The target, a phosphotyrosine protein phosphatase I domain-containing protein from a Marinimicrobia bacterium: MTSDTKKKILILCTGNSCRSQMAEGFAHKAGWQAFSAGIKPEGKVNPLAVEVMAEMCIDISLHTPQSVDEYLSDDFYLIVTVCDSAWKNCPVFKGTCEHQIHYDLEDPANAEGSDKEIIEVYRWVRDKIQVWIDEISGNYLNN

The starting antibody Fv, numbered sequentially along each chain: VH: EVQLVESGGGLVQPGGSLRLSCAASGFTISNYIMHWVRQAPGKGLEWVASIGVRSGRTYYADSVKGRFTISADTSKNTAYLQMNSLRAEDTAVYYCARHDATGYMVYWGQGTLVTVSS VL: DIQMTQSPSSLSASVGDRVTITCRASQSVSSIVAWYQQKPGKAPKLLIYSTSNLQSGVPSRFSGSRSGTDFTLTISSLQPEDFATYYCQQDFPPSLTFGQGTKVEIK

This is the structural model for those sequences.
Amino acid sequence: MTSDTKKKILILCTGNSCRSQMAEGFAHKAGWQAFSAGIKPEGKVNPLAVEVMAEMCIDISLHTPQSVDEYLSDDFYLIVTVCDSAWKNCPVFKGTCEHQIHYDLEDPANAEGSDKEIIEVYRWVRDKIQVWIDEISGNYLNN
Amino acid sequence: EVQLVESGGGLVQPGGSLRLSCAASGFTISNYIMHWVRQAPGKGLEWVASIGVRSGRTYYADSVKGRFTISADTSKNTAYLQMNSLRAEDTAVYYCARHDATGYMVYWGQGTLVTVSS
Amino acid sequence: DIQMTQSPSSLSASVGDRVTITCRASQSVSSIVAWYQQKPGKAPKLLIYSTSNLQSGVPSRFSGSRSGTDFTLTISSLQPEDFATYYCQQDFPPSLTFGQGTKVEIK
Repeated sequence: MTSDTKKKILILCTGNSCRSQMAEGFAHKAGWQAFSAGIKPEGKVNPLAVEVMAEMCIDISLHTPQSVDEYLSDDFYLIVTVCDSAWKNCPVFKGTCEHQIHYDLEDPANAEGSDKEIIEVYRWVRDKIQVWIDEISGNYLNN
Repeated sequence: EVQLVESGGGLVQPGGSLRLSCAASGFTISNYIMHWVRQAPGKGLEWVASIGVRSGRTYYADSVKGRFTISADTSKNTAYLQMNSLRAEDTAVYYCARHDATGYMVYWGQGTLVTVSS
Repeated sequence: DIQMTQSPSSLSASVGDRVTITCRASQSVSSIVAWYQQKPGKAPKLLIYSTSNLQSGVPSRFSGSRSGTDFTLTISSLQPEDFATYYCQQDFPPSLTFGQGTKVEIK
């Protein structure tokens, strides 16, 4: 009997409603055992994040923002912070982590303008996350 | 090694059209964002267009929207810029660039000159 | 759209001088910028990403910082090879915007 064990990635941001949720979706598609959490989680996943991820055929609509506190005793191969606040305020983990990286991303929720202008910001941030996750997946999963 | 090579520049009259190509080697464009950035003689850098090759979404500067079309052909590992209704102010060296995983444009081509003149 | 106003447009300095170049964003939504160096006849080269992170292979005399909507590139001790034009760039949609450039001349 052969078992495959996927490498675990944890992706952190402040609210876990947008950037880290989109990154979790791409990481899952790329072959990670993917999780995301927030330092101060929001009540729900951002509807625009759900919409722009659905354009890529990735369904995050059933995801729920989670506290980083739920993961402090878990082991991860890679932990990533995607905003400066999460980087600075990350709690101490009791579990092990083989690699830690930071990739600072603008919060698309700061976008202003018409509905059409705002969704283009979400699409841009989504495309940046896709490029980044695919490249780090190539670097870390093919070791 | 990662390389980007632009081609298709030249002299064209106002109102004319050109198609620029950006041939990529050392990586597969299908997972990247590709950009076109131009620089008029003696002037600064101006972003023109971007394509998320995986998503197919395209993004344009206001100065070119409706006149220029960015595209990619993954079978040829090449990005394109179709430039229509050219104006004198479109005269520039056109660079293509790849959006790196660090979030910015690390890899650039050498540029191709487009001159729009009567 | 966010405009990036860069100052000064040019400067002349001696080897060893501390040089600062400022880029001001028209709106406070952009908190992340990049800095590029361009030498004559060459494509731009990324120096600083995400406001303060040094790109691989870039000398440690280069640094970036932010105060409000003002972003600063600092060269702590100017070297002869630092003669170039420098551009800031933000990429918060709907557009990517470059500053107009700062030409650094070595006396």

The site centered on a helical stretch of the target from Glu120 to Glu135. The heavy chain covered Asp127, Gln130 and Val131, the light chain reached the loop around Glu106, and both met Trp124 and Lys128. All structures and binding effects described here were computed, and however believable, they remain predictions.

## Variant 1: heavy-chain 31 and 33

The heavy chain received tryptophan in place of Asn31, whose backbone hydrogen-bonded to target Gln130, and glutamine in place of Ile33, which lay against target Trp124, Asp127, Lys128 and Val131. The pair was predicted to be strongly deleterious. No reliable pose emerged. Losing a central hydrophobic side chain could explain this, but so could the added bulk at 31.

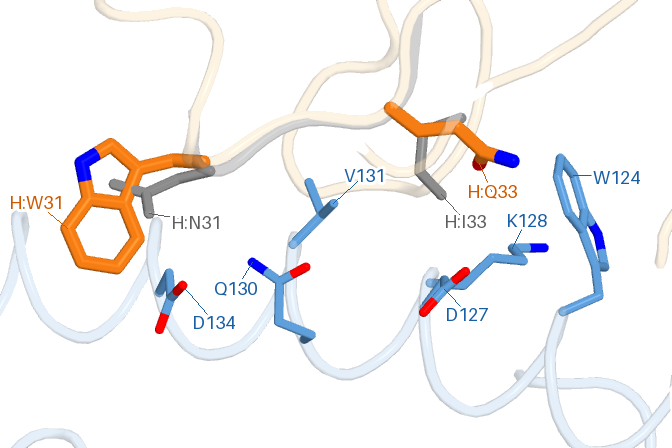
Heavy-chain Trp31 and Gln33 (orange) overlaid on the earlier pose, with the old side chains in gray and target residues including Trp124, Gln130 and Val131 in blue. Dashes in these pictures mark polar contacts in a single prediction; a bond that most other predictions lack is treated as absent in the text.

## Variant 2: heavy-chain 55

Proline went in place of heavy-chain Ser55, which touched target Met56 and hydrogen-bonded to Asp127. This variant ranked far lower. Proline kept the Met56 contact but could not donate a hydrogen bond, and its ring may have strained the loop, since heavy-chain bonds to target Gln130 and Glu135 also disappeared.

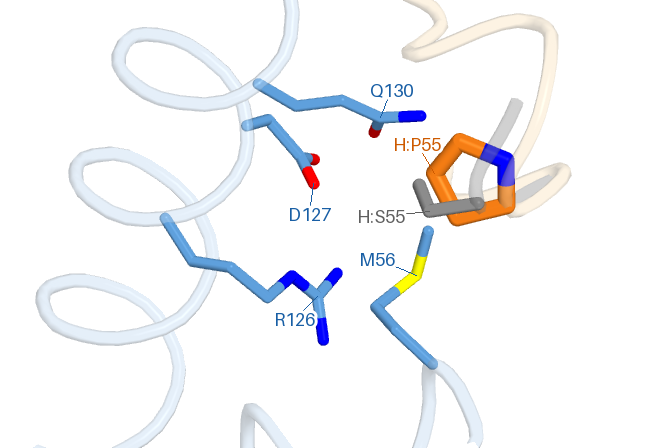
Proline in place of heavy-chain Ser55, with target Met56 and Asp127.

## Variant 3: heavy-chain 52

Heavy-chain Gly52, which only grazed target Asp127, became histidine. The predicted effect was negative. Histidine contacted Asp127 and hydrogen-bonded to Gln130, but the same two heavy-chain bonds were lost as in variant 2, suggesting that its ring displaced neighboring residues.

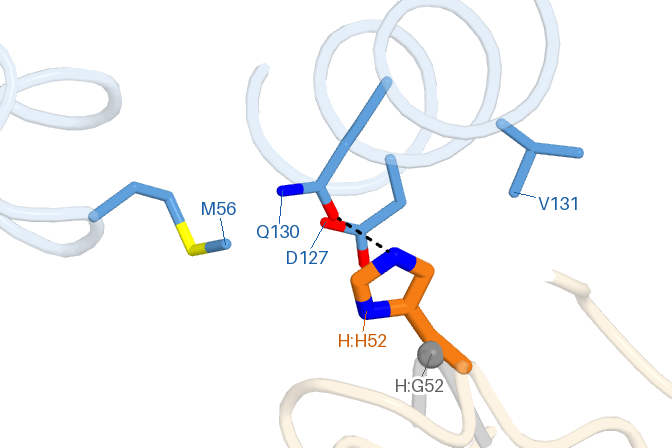
Histidine in place of heavy-chain Gly52, with target Asp127 and Gln130.

## Variant 4: heavy-chain 59

This variant had asparagine in place of heavy-chain Tyr59, which rested on target Trp124 and hydrogen-bonded to Asp127. The substitution was predicted to destabilize the complex. Asparagine merely brushed target Glu120 and Trp124, apparently too short to do either job.

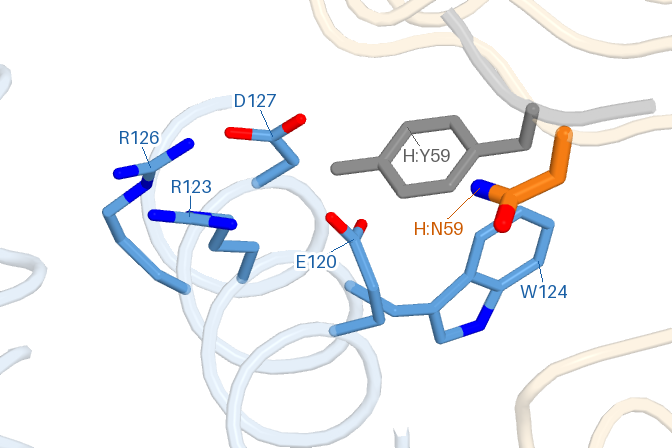
Asparagine in place of heavy-chain Tyr59, with target Glu120, Trp124 and Asp127.

## Variant 5: light-chain 93

Serine was put in place of light-chain Pro93, which sat against target Val121 and Trp124. The change was predicted to be neutral. Serine hardly reached either residue, so the proline's packing seemed dispensable, although contacts also shifted elsewhere.

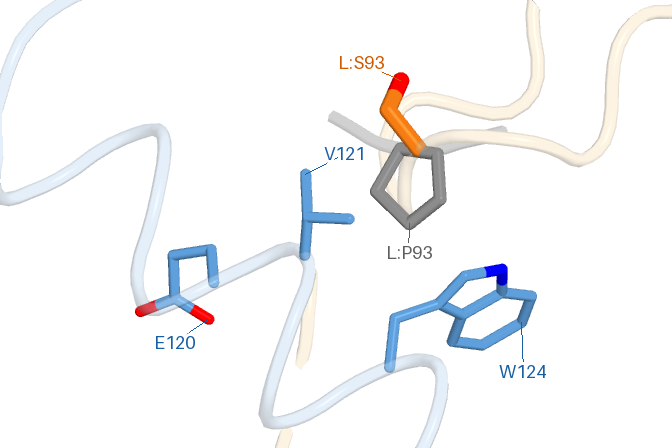
Serine in place of light-chain Pro93, with target Val121 and Trp124.

## Variant 6: heavy-chain 54 and light-chain 93

Lysine in place of heavy-chain Arg54 was combined with alanine in place of light-chain Pro93. The arginine had touched target Met56 and Gln130 and formed a salt bridge with Asp134, while the proline had met Val121 and Trp124. The pair was predicted to be beneficial and became the reference, the design on which further variants were built and judged. Lysine preserved the arginine's contacts, alanine made little contact, and light-chain hydrogen bonds to target Glu106 were lost. These changes did not explain the gain, and neither substitution could be credited alone.

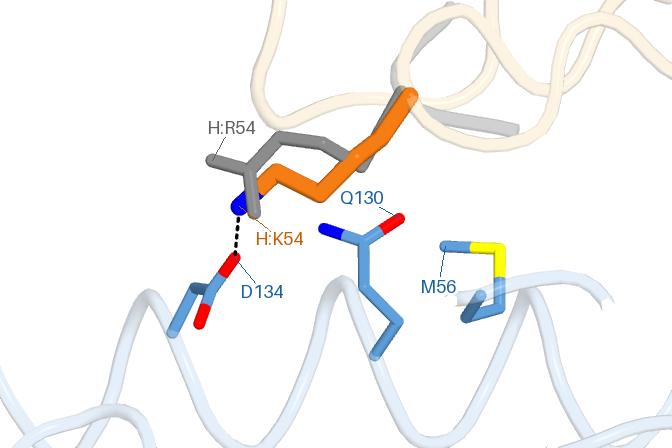
Lysine in place of heavy-chain Arg54, with target Met56, Gln130 and Asp134.

## Variant 7: heavy-chain 50 and 98

The heavy chain took methionine in place of Ser50, which touched target Trp124, and valine in place of Arg98, which formed a salt bridge with target Glu135. The combination ranked lower. Methionine still met Trp124, but heavy-chain His35 and Tyr59 no longer did, and valine had no stable partner. Crowding, the lost salt bridge or both may have been responsible.

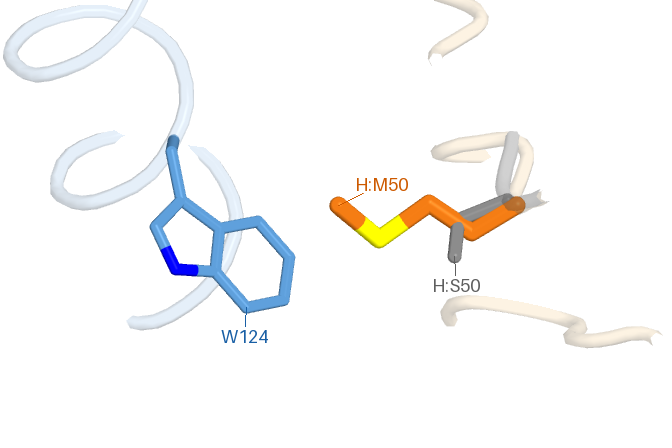
Methionine in place of heavy-chain Ser50, with target Trp124.

## Variant 8: heavy-chain 50

Arginine alone was placed at heavy-chain 50, where serine touched target Trp124. Its predicted effect was negative. Arginine contacted Trp124, while heavy-chain His35 and Tyr59 again lost it, suggesting too little room for a long side chain.

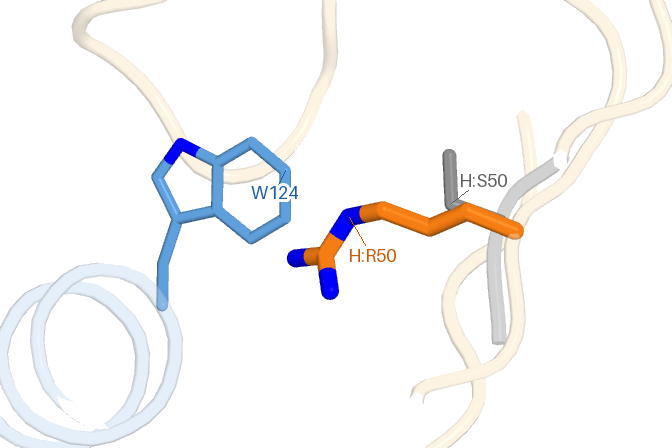
Arginine in place of heavy-chain Ser50, with target Trp124.

## Variant 9: light-chain 31 and 91

The light chain received arginine in place of Ser31, which skimmed target Asp84 and Asp104, and glutamine in place of Asp91, which touched target Trp124, formed a salt bridge with Lys128 and lay near the like-charged Glu106. The ranking was essentially unchanged. Arginine paired with Asp104, while glutamine gave up the Lys128 salt bridge and made backbone hydrogen bonds to Trp124 and Lys128. Gains and losses may have canceled.

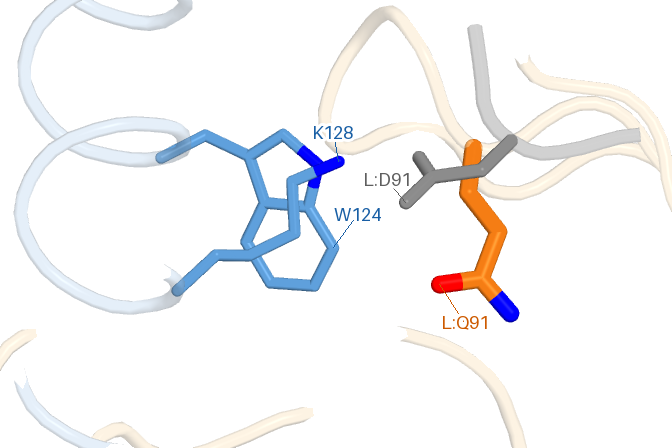
Glutamine in place of light-chain Asp91, with target Trp124 and Lys128.

## Variant 10: light-chain 30

Glutamate went in place of light-chain Ser30, which had no consistent target contact. This was predicted to stabilize the complex, and the variant became the reference. Glutamate lay against target Glu106 and hydrogen-bonded to Asn110 and the backbone of Asp107. Its length probably let it reach hydrogen-bond donors in this otherwise acidic loop.

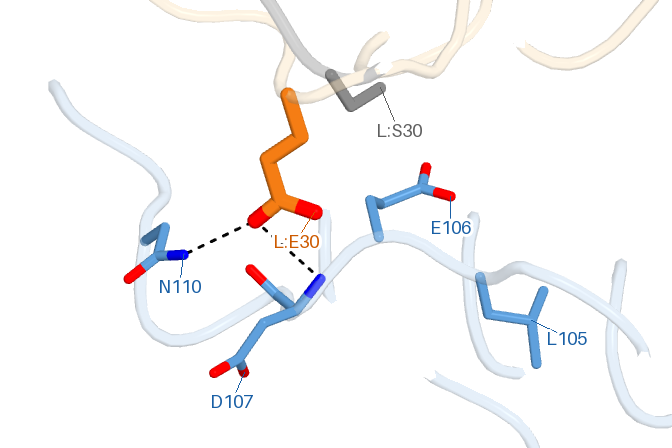
Glutamate in place of light-chain Ser30, with target Glu106, Asp107 and Asn110.

## Variant 11: light-chain 32

Light-chain Ile32, which rested against target Leu105 and Glu106, became tyrosine. The substitution was predicted to be deleterious. Tyrosine touched and hydrogen-bonded to target Asp104, Leu105 and Glu106, while heavy-chain Ala101 lost its backbone bond to Glu135. The ring may have been too bulky, though the contacts offered no clear explanation.

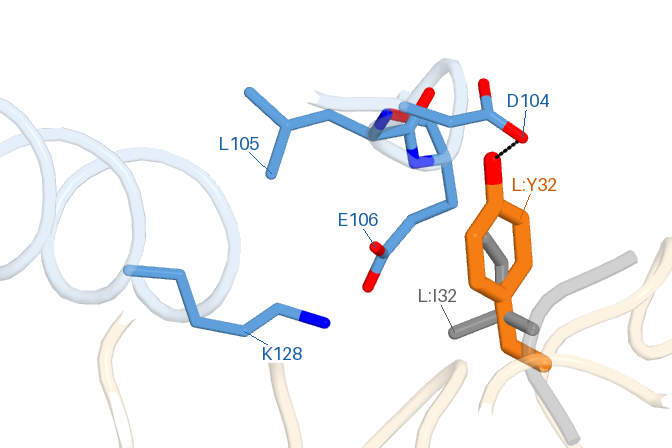
Tyrosine in place of light-chain Ile32, with target Asp104, Leu105 and Glu106.

## Variant 12: light-chain 32

Glutamine was tried in place of the same isoleucine, beside target Leu105 and Glu106. Its predicted effect was neutral. It retained only the Glu106 contact, suggesting that this position did not require a hydrophobic side chain.

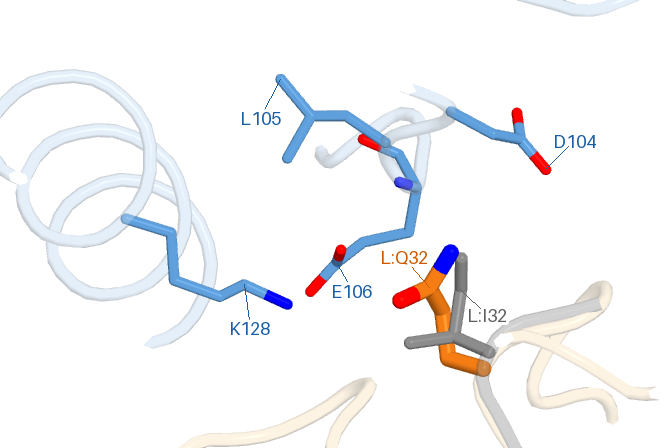
Glutamine in place of light-chain Ile32, with target Leu105 and Glu106.

## Variant 13: heavy-chain 103 and light-chain 32

Glutamine again replaced light-chain Ile32 beside target Leu105 and Glu106, now with asparagine in place of heavy-chain Gly103, which had no lasting target contact. The variant ranked about level with the reference. Glutamine touched Glu106 and bonded to the target's Asp104 backbone. Asparagine found no partner and appeared to add nothing.

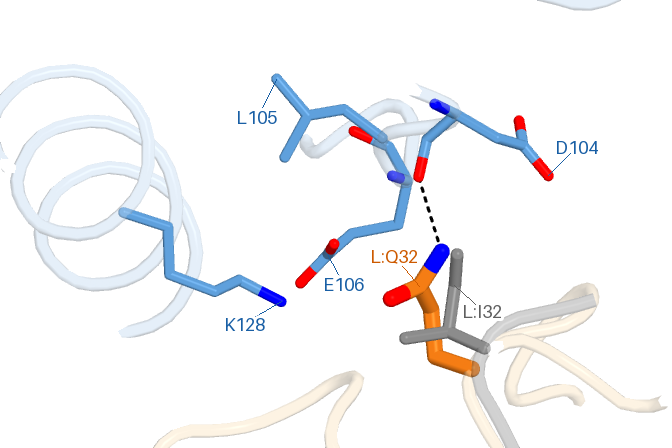
Glutamine in place of light-chain Ile32, with target Asp104 and Glu106.

## Variant 14: heavy-chain 57 and light-chain 92

Tyrosine went in place of both heavy-chain Arg57 and light-chain Phe92. The arginine had formed a salt bridge with target Glu120 while lying against the like-charged Arg123, and the phenylalanine had touched target Glu106 and Ala111. Together they were predicted to be neutral. Heavy-chain Tyr57 touched Arg123 and hydrogen-bonded to target Glu55, while light-chain Tyr92 kept only Glu106. Relief of repulsion may have offset the lost salt bridge.

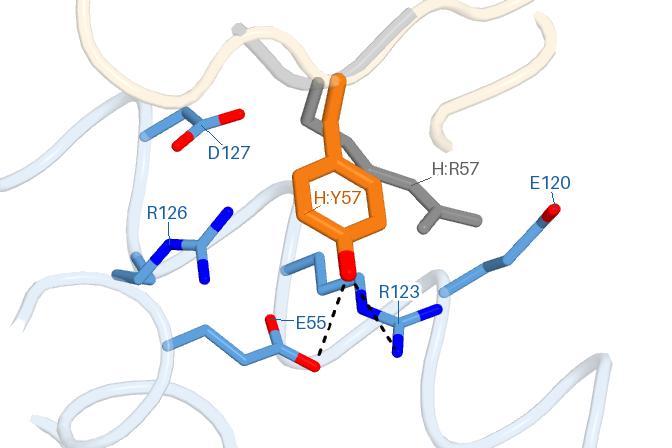
Tyrosine in place of heavy-chain Arg57, with target Glu55, Glu120 and Arg123.

## Variant 15: heavy-chain 50

Arginine was again put in place of heavy-chain Ser50, which in this reference made no persistent target contact. The variant ranked lower. Arginine reached target Trp124, but heavy-chain Tyr59 lost that residue and its hydrogen bonds to Asp127 and the Arg123 backbone, consistent with crowding.

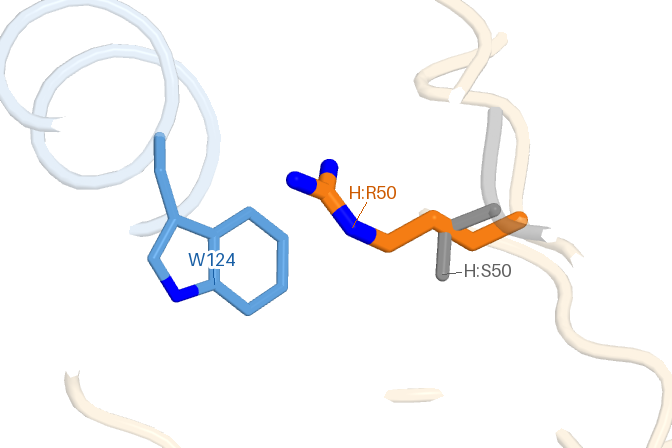
Arginine in place of heavy-chain Ser50, with target Trp124.

## The resulting design

Variant 10 was the best overall, carrying heavy-chain Lys54 and light-chain Glu30 and Ala93. It ranked far higher than the start, with a confidently predicted interface.

Its sequence: VH: EVQLVESGGGLVQPGGSLRLSCAASGFTISNYIMHWVRQAPGKGLEWVASIGVKSGRTYYADSVKGRFTISADTSKNTAYLQMNSLRAEDTAVYYCARHDATGYMVYWGQGTLVTVSS VL: DIQMTQSPSSLSASVGDRVTITCRASQSVESIVAWYQQKPGKAPKLLIYSTSNLQSGVPSRFSGSRSGTDFTLTISSLQPEDFATYYCQQDFAPSLTFGQGTKVEIK

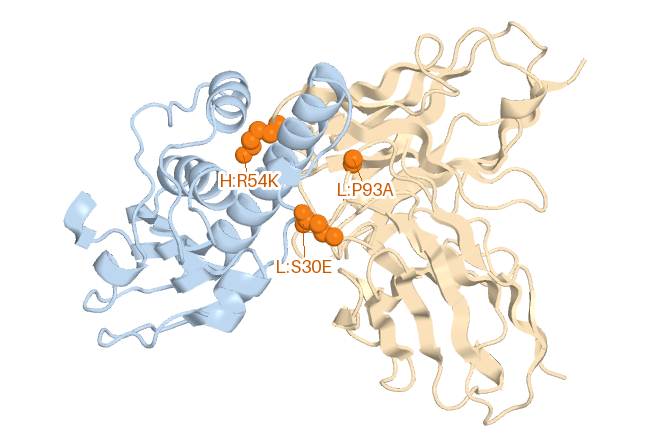
The whole complex, with the target in pale blue, the binder in pale orange and the side chains changed from the start as orange spheres.

The predictions favored hydrophobic and aromatic cover for target Trp124 and Val131, supplied by heavy-chain Ile33 and Tyr59, and hydrogen-bond donors for target Asp127, supplied by heavy-chain Ser55 and Tyr59. The best design paired heavy-chain Lys54 with target Asp134 and light-chain Asp91 with target Lys128, though the latter bridge could be traded away in one double substitution. Beside target Asp107 and Asn110, the predictions favored a long hydrogen-bond acceptor, glutamate at light-chain 30.

Light-chain 93 tolerated small side chains, and light-chain 32 accepted isoleucine or glutamine. The predictions disfavored tyrosine at light-chain 32, bulk at heavy-chain 50 and 52, proline at heavy-chain 55 and a short side chain at heavy-chain 59. New contacts were a poor guide when they came at the expense of existing ones around target Trp124, Asp127 and Gln130.